# Fitting a nanobody to the antitoxin RelB

A protein surface that mixes charged, polar and hydrophobic side chains poses a chemical problem: a binder has to cover the oily parts without stripping water from polar groups that it cannot then satisfy. The site considered here, on the addiction module antitoxin RelB from the Microgenomates group, is such a surface, made of strands bordered by loops and a helical segment.

Target sequence, possibly one domain of the protein: MATKILFHREVEKDLKKLPKNIRERFFKRVKSIGQNPLSGIPLKGEFEGSRKVRLGDYRIVYQFSAKKKLALVYRIESRQGVYKK

Starting nanobody (VHH): EVQLQASGGGLVQAGGSLRLSCAASGRISSTATMAWFRQAPGKEREFVTAINLNRGSTSYTDSVKGRFTISRDNAKNTVYLEMNSLKPEDTAVYYCATSDFGFPGGLTHTEAYDYWGQGTQVTVSS

Predicted starting complex, target first:
Amino acid sequence: MATKILFHREVEKDLKKLPKNIRERFFKRVKSIGQNPLSGIPLKGEFEGSRKVRLGDYRIVYQFSAKKKLALVYRIESRQGVYKK
Amino acid sequence: EVQLQASGGGLVQAGGSLRLSCAASGRISSTATMAWFRQAPGKEREFVTAINLNRGSTSYTDSVKGRFTISRDNAKNTVYLEMNSLKPEDTAVYYCATSDFGFPGGLTHTEAYDYWGQGTQVTVSS
Repeated sequence: MATKILFHREVEKDLKKLPKNIRERFFKRVKSIGQNPLSGIPLKGEFEGSRKVRLGDYRIVYQFSAKKKLALVYRIESRQGVYKK
Repeated sequence: EVQLQASGGGLVQAGGSLRLSCAASGRISSTATMAWFRQAPGKEREFVTAINLNRGSTSYTDSVKGRFTISRDNAKNTVYLEMNSLKPEDTAVYYCATSDFGFPGGLTHTEAYDYWGQGTQVTVSS
């Protein structure tokens, strides 16, 4: 059962800065999130209520509601400062 | 199953201030976030601000930062929007809404919200 995926504007901006192969893997991973939204690791602290999944040297951060069948992807972040360009 | 009552709108001169209230009642136990949206004539409803009811964390759209403040009173199940330094472009119907999503910084899409109040008109004259 597919979950609707929405992207925050900042994620759309960040995607344009990524290498093409990473951007392609990102969309494949997001499709997998839509098929299994509970697979992401729950976060604590300021991101409580969110989940993460790994994408190489990055992670994708999203929130999921089963009631709404909706996932909001609002960050793609470097795990080690790989965002050096 | 959540009822939202927005109030406090009115007519005010540019530079003035207003305080909006949004009282929630009904089955509010699953509500994690309350937010304000606004809709100006001829425009789509846009995100203004949101607050997490448990942690108190907030998010604001850029055009209102430093002028608007969202706050909560959990004893009354009410959130407030204090609007200062009002501009004519702040003129809109202001709607409050609730969500079971807990991180306000990502909650700018109307589809993320479950229940909506009827709105309260804010008009700022020059």

All structures and changes in binding described here are computational predictions, not experimental observations. Numbering runs sequentially along each chain rather than by an antibody scheme, and residues belong to the nanobody unless assigned to the target. Each round is compared with the reference, the best design up to that point. Replacements lie in CDR3, the third antigen-binding loop, unless noted.

## The middle and far end of CDR3

Round 1 makes the replacement A112Y, exchanging a methyl group for a phenolic side chain. The starting design cannot be placed reliably on the target, so A112 has no assignable partners. The change is predicted to be harmless but brings no clear gain. Placement remains uncertain, and the starting design stays the reference.

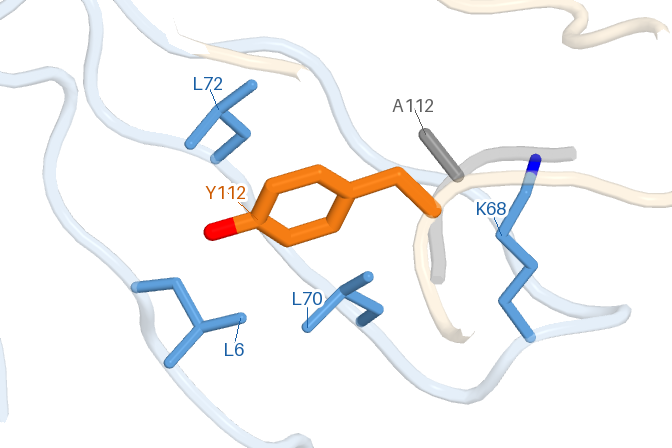
A112Y near target L6, K68, L70 and L72, with the old side chain in gray, the new one in orange and target residues in blue. Each close-up shows one of several predicted models, with close polar atoms joined by dashes; the description keeps to bonds found in a majority of the models.

Round 2 combines F103L, L107M and D114E, again at positions whose contacts are undefined. The variant underperforms in silico. Each replacement preserves hydrophobicity or charge, and without a dependable structure the loss cannot be traced to any one of them.

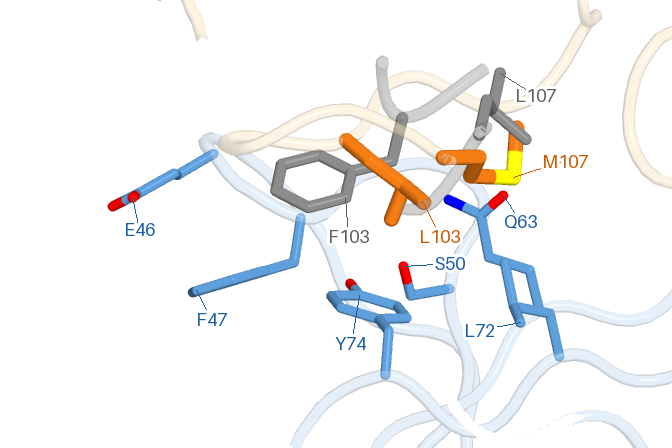
F103L and L107M beside target E46, F47, Q63, L72 and Y74.

Round 3 tries G105Y, putting a large aromatic side chain in place of a glycine with no established contacts. The result is a predicted gain, and Y105 enters the reference. The complex now has a credible geometry, in which Y105 rests against target Y74. Contact between the rings may help, as may the reduced flexibility of a loop that has lost a glycine.

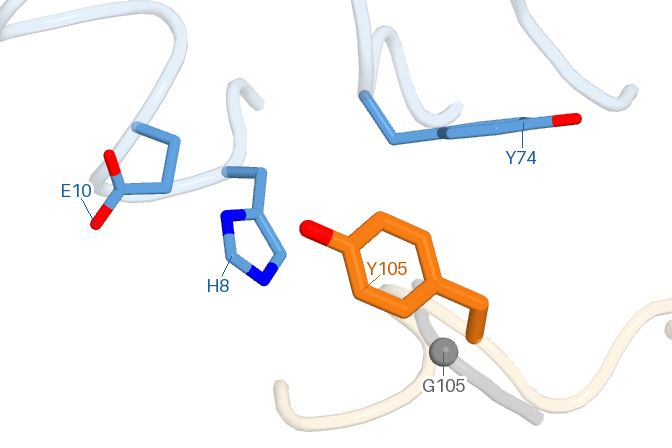
G105Y with target H8, E10 and Y74.

## The face of the target's strands

Round 4 introduces F101T. In the reference, F101 nestles among target Q63, F64, S65, K68, L70 and L72. The predicted effect is negative, and the variant has no well-defined position on the target. Threonine is short and partly polar, so it probably cannot cover the surface that the phenyl ring spans.

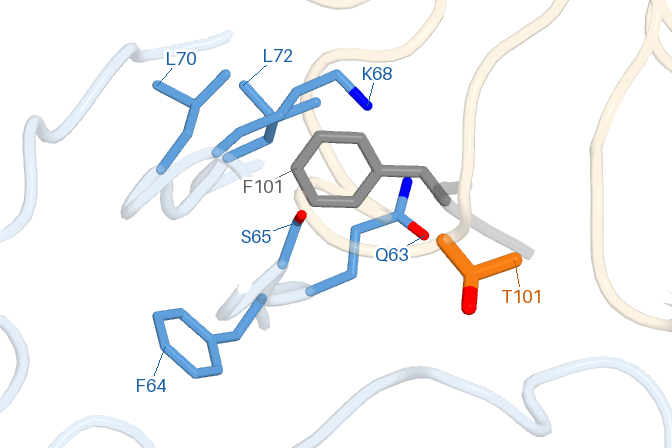
F101T, overlaid on the reference's pose, among target Q63, F64, S65, K68, L70 and L72.

Round 5 tests L107M alone, at a leucine that only grazes target Q63 and L72. This replacement is predicted to be harmful, and the docking becomes uncertain. Such light contacts do not explain the loss, although branched leucine may support the loop's shape better than flexible methionine.

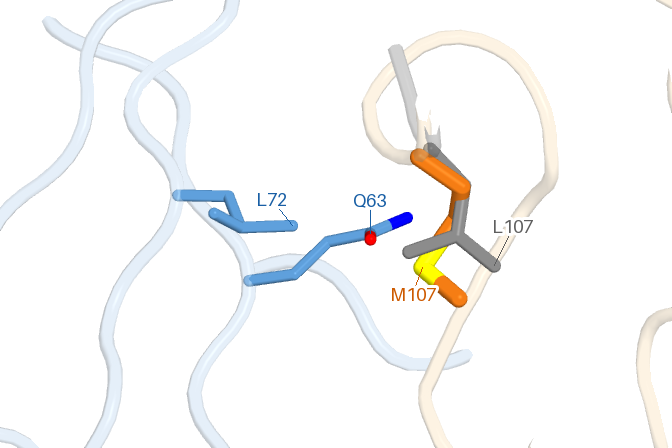
L107M next to target Q63 and L72.

Round 6 brings together F103P, Y105M and Y113V. F103 lies against target E46, F47, Q63 and Y74 and makes a backbone hydrogen bond to that glutamine. Y105 touches target Y74, while Y113 brushes target K68. The combination gives a predicted loss.

P103 retains only packing against target Q63, whereas M105 and V113 keep their predecessors' partners. Elsewhere, T108 gains contact with target H8, and D100 loses its hydrogen bond to target S65. Proline, which restricts the backbone and lacks an amide hydrogen, is a plausible cause, but its effect is not isolated.

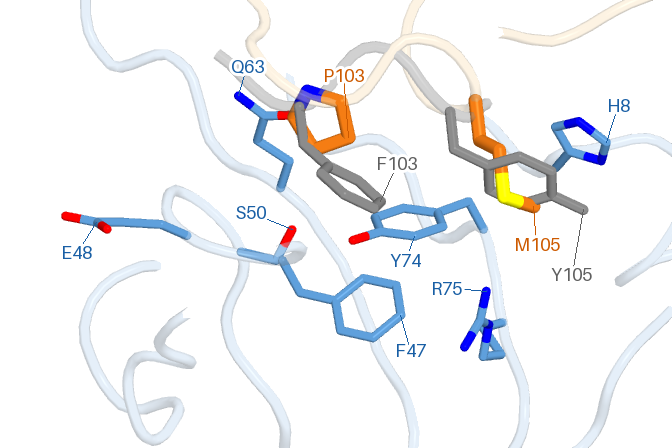
F103P and Y105M with target H8, F47, E48, Q63 and Y74.

## Around target S65 and K68

Round 7 lengthens an acidic side chain by one methylene group with D100E. D100 forms a hydrogen bond with target S65 and a salt bridge with target K68. The glutamate variant underperforms in silico and cannot be positioned with confidence. Since the charge is unchanged, the likely issue is reach: aspartate seems to hold its carboxylate at a distance that suits both partners.

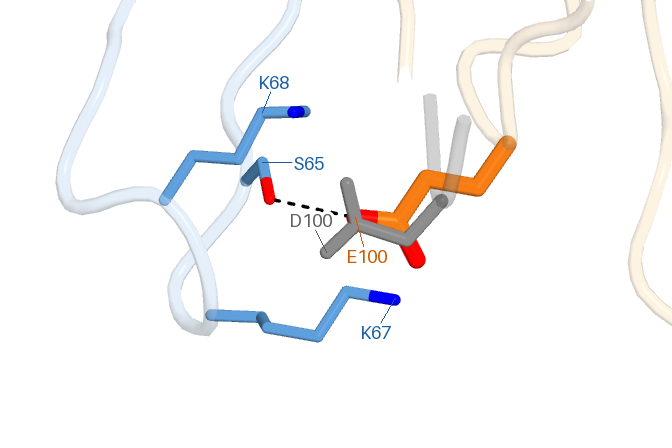
D100E beside target S65, K67 and K68.

Round 8 makes F101Y, adding a hydroxyl to the ring that sits between the target's Q63 to S65 stretch and its K68, L70 and L72. A large predicted loss follows, with no trustworthy arrangement of the complex. The hydroxyl may crowd the site or become buried without a hydrogen-bond partner. Together with F101T, this suggests a need for a nonpolar group of about phenylalanine's size.

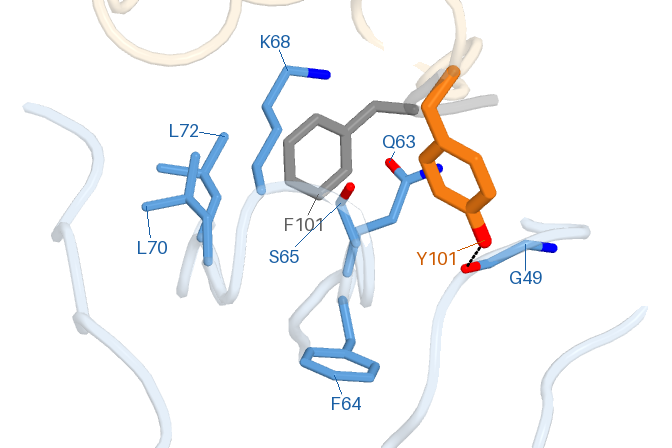
F101Y among target Q63, F64, S65, K68, L70 and L72.

In round 9, D114I puts a branched hydrocarbon in place of an aspartate that pairs with target K68. The predicted effect is negative. No new contacts can be assigned reliably, but isoleucine cannot form a salt bridge, which is a likely reason for the loss.

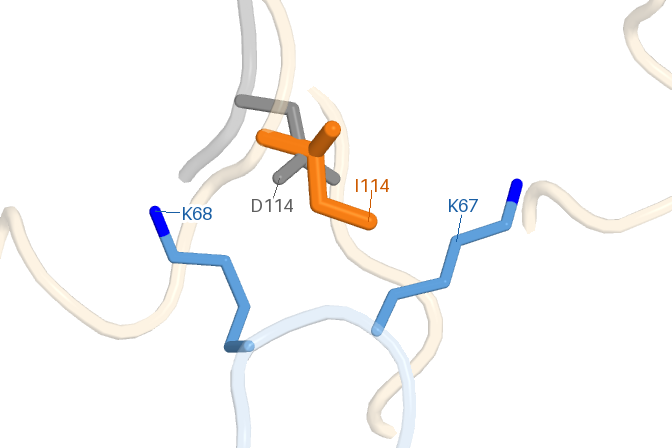
D114I near target K67 and K68.

Round 10 applies S99G to a serine that has only marginal contact with target K68. Removing the side chain is predicted to be harmful and leaves the binding geometry unresolved. The old contact explains little, though glycine may loosen the base of CDR3. The reference is still the design from round 3.

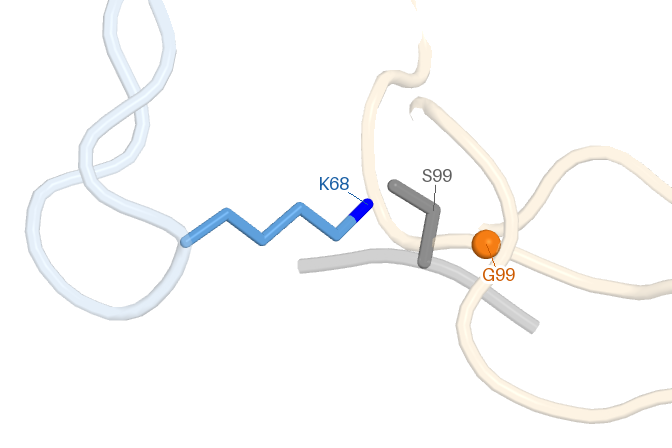
S99G and target K68.

## The CDR3 tip and its flanks

Round 11 combines G102T, F103L and G106V. G102 lightly touches target E48 and Q63, and G106 skims target H8, L72 and Y74. F103 has its contacts with target E46, F47, Q63 and Y74, including the backbone hydrogen bond. The variant outperforms the reference in silico, and all three replacements are carried forward.

T102 now hydrogen bonds to the backbone of target E48 and engages target Q63 through both side chain and backbone. L103 packs only against target Y74, and V106 settles onto target H8, L72 and Y74, while Y105 gives up its packing on that tyrosine. Replacing the glycines plausibly adds contact and stiffens the loop, but this round alone cannot divide the credit.

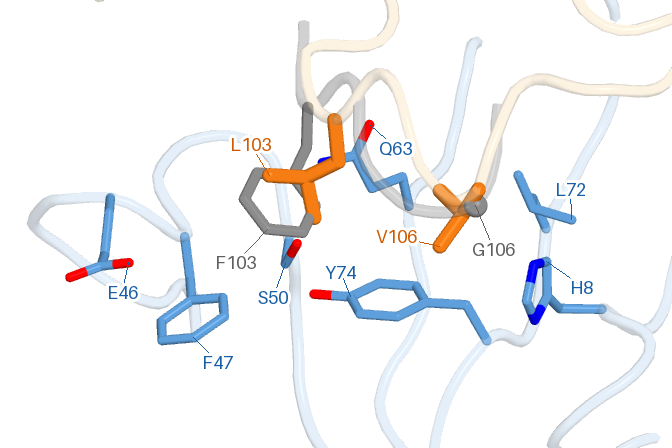
F103L and G106V with target H8, E46, F47, Q63, L72 and Y74.

Round 12 tries S99W, where the serine still just reaches target K68. The predicted effect is strongly negative, and the nanobody no longer has a clear placement. The bulky indole may disturb neighboring D100 and F101. With both glycine and tryptophan disfavored, this position seems to suit a side chain that is present but small.

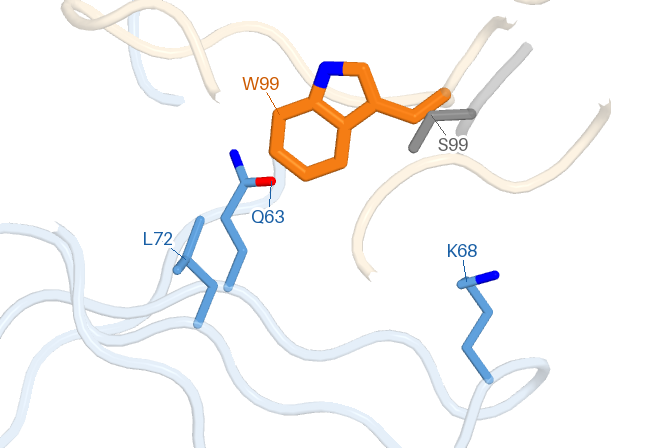
S99W near target Q63, K68 and L72.

Round 13 joins R55L, in CDR2, with D100G and Y105A. R55 leans on target E46, D100 engages target S65 and K68, and Y105 now makes a backbone hydrogen bond to target H8. This design underperforms by a wide margin in silico, and its contacts cannot be read reliably. Losing the D100 carboxylate is a reasonable suspect given round 7, although either of the other replacements may contribute.

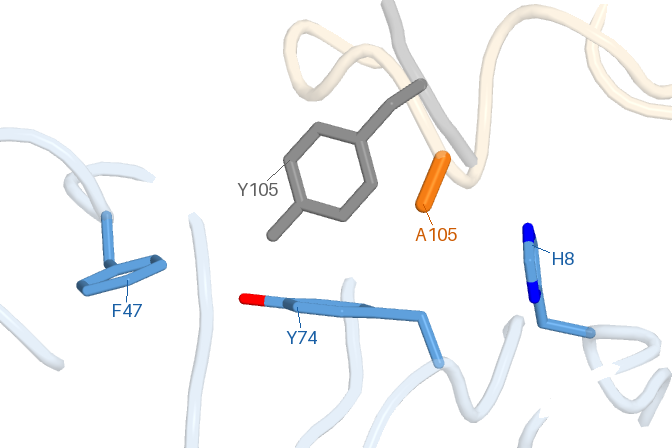
Y105A with target H8, F47 and Y74.

Round 14 makes L103F, restoring the original residue where leucine touches target Y74. The predicted loss is large. F103 contacts both F47 and Y74 of the target, so touching more of the surface does not guarantee a better prediction. The comparison isolates a preference for leucine in this version of the loop, perhaps because a ring fits poorly once T102 and V106 are present.

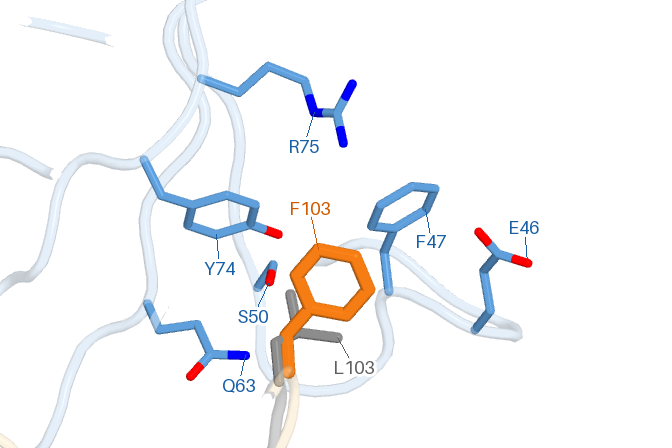
L103F beside target E46, F47, Q63 and Y74.

Round 15 reverses a charge with D114R. In the current reference, D114 forms salt bridges with target K67 and K68 and also lies against the latter. Arginine is predicted to be very harmful, and no dependable complex emerges. Repulsion from the lysines is the likely reason, and it agrees with D114I in pointing to a need for negative charge here.

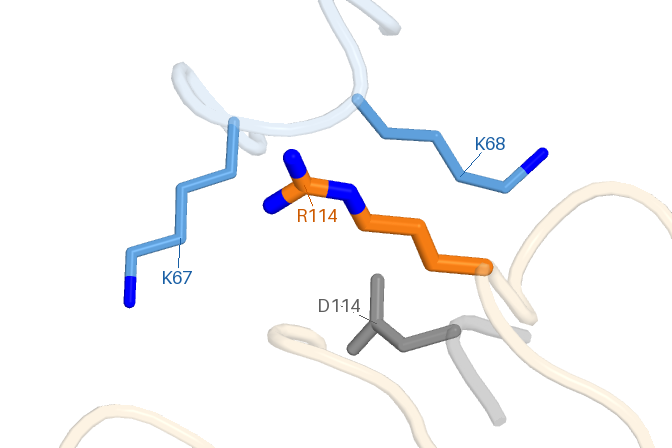
D114R next to target K67 and K68.

## The target's first strand and the surface near Y74

Round 16 introduces E111M at a glutamate that forms a salt bridge with target K4. The replacement is predicted to be helpful, and M111 joins the reference. In place of the ion pair, methionine packs against target L6. An exposed salt bridge often contributes little because water already solvates both charges well, so covering a leucine may be the better trade.

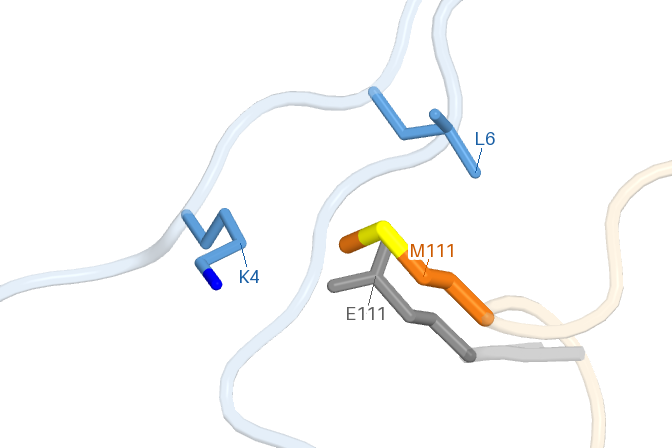
E111M with target K4 and L6.

Round 17 tests L103Y, at the leucine resting on target Y74. The variant underperforms heavily in silico. Y103 reaches target F47 and Y74, and R55 gains a hydrogen bond to the backbone of target G45, so the contacts alone do not explain the loss. The parallel with L103F suggests that this loop accommodates a branched aliphatic group more easily than a flat ring.

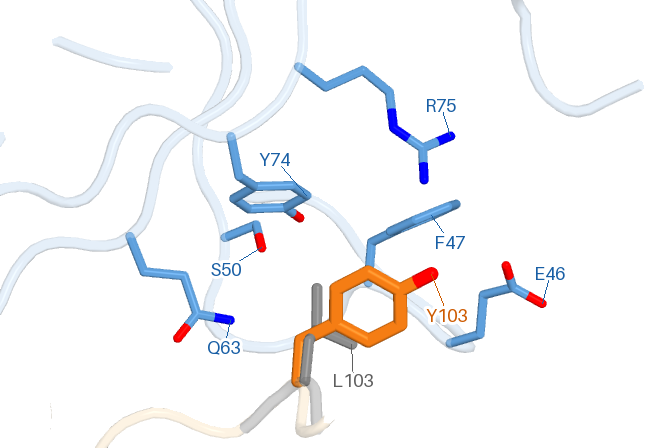
L103Y beside target E46, F47, Q63 and Y74.

Round 18 combines V106G, M111E and A112L. V106 covers target H8 and Y74, M111 meets target L6, and A112 makes glancing contact with target L6, K68 and L70. Together the replacements produce a large predicted loss.

G106 makes a backbone hydrogen bond to target H8, against which Y105 now packs. E111 recovers its salt bridge to target K4, and L112 lies against target L6, L70 and L72. Undoing round 16 probably accounts for some of the loss, and removing valine may add to it. The effect of L112 by itself remains unknown.

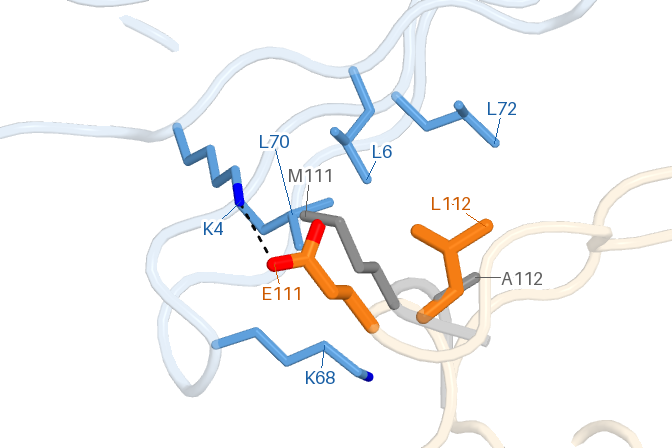
M111E and A112L with target K4, L6, K68, L70 and L72.

Round 19 makes D100Q, V106N and T108L. D100 has its polar links to target S65 and K68, V106 sits on target H8 and Y74, and T108 is at the fringe of target H8. The predicted effect is strongly negative, and the variant's placement is doubtful. Glutamine removes a charge and asparagine puts a polar amide at a packing position. Either could be costly, and neither can be separated from T108L.

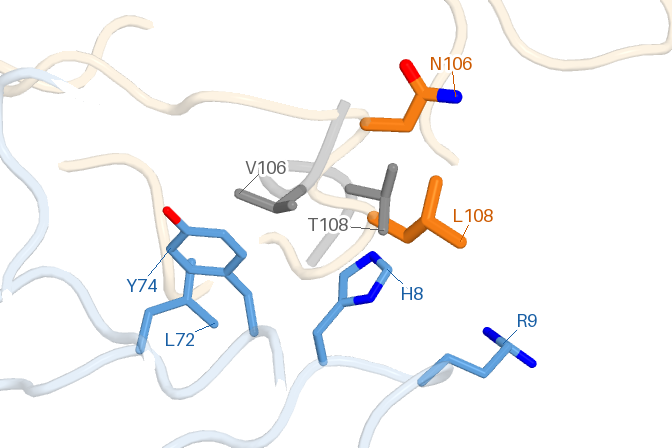
V106N and T108L, overlaid on the reference's pose, near target H8, R9, L72 and Y74.

## The interface as a whole

The best design overall is the reference established in round 16, which carries G102T, F103L, G105Y, G106V and E111M. It far outperforms the starting nanobody in silico, and its interface is modelled with moderate confidence.

Final sequence: EVQLQASGGGLVQAGGSLRLSCAASGRISSTATMAWFRQAPGKEREFVTAINLNRGSTSYTDSVKGRFTISRDNAKNTVYLEMNSLKPEDTAVYYCATSDFTLPYVLTHTMAYDYWGQGTQVTVSS

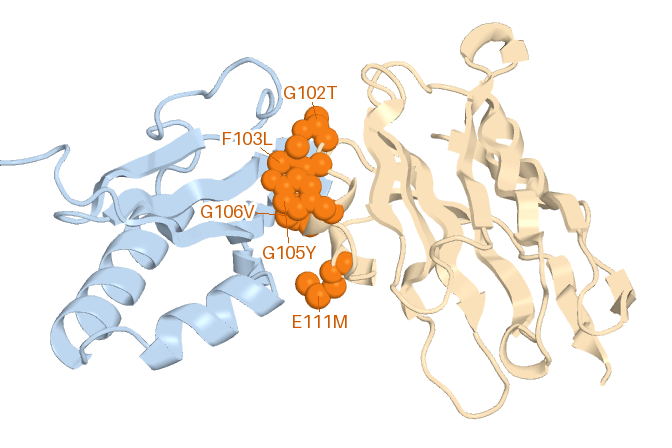
The whole final complex, with the target in pale blue, the nanobody in pale orange and side chains that differ from the start as orange spheres.

The predictions favor a CDR3 that lays well-fitted nonpolar groups across the target's strands. Phenylalanine at 101 occupies the surface around target F64, L70 and L72, leucine at 103 meets target Y74, and methionine at 111 joins H109 on target L6. Valine at 106 covers target H8 and Y74, though its contribution is never tested alone. Tyrosine at 105 is favored over glycine in the starting loop, but its packing on target Y74 does not persist.

Around this core, the predictions favor polar groups of matching charge and reach. Aspartates at 100 and 114 pair with target K68, and D100 also hydrogen bonds to target S65. T102, likewise never tested alone, supplies hydrogen bonds to target E48 and Q63. At the edges, Y115 engages target K67 and R55 rests against target E46.

The changes to avoid, according to these predictions, are a polar group at 101, a longer side chain at 100, loss of the negative charge facing the target's lysines, and an aromatic ring at 103 once T102 and V106 are in place. Lightly contacting positions also deserve care, since serine at 99 is favored over both glycine and tryptophan, and leucine at 107 over methionine.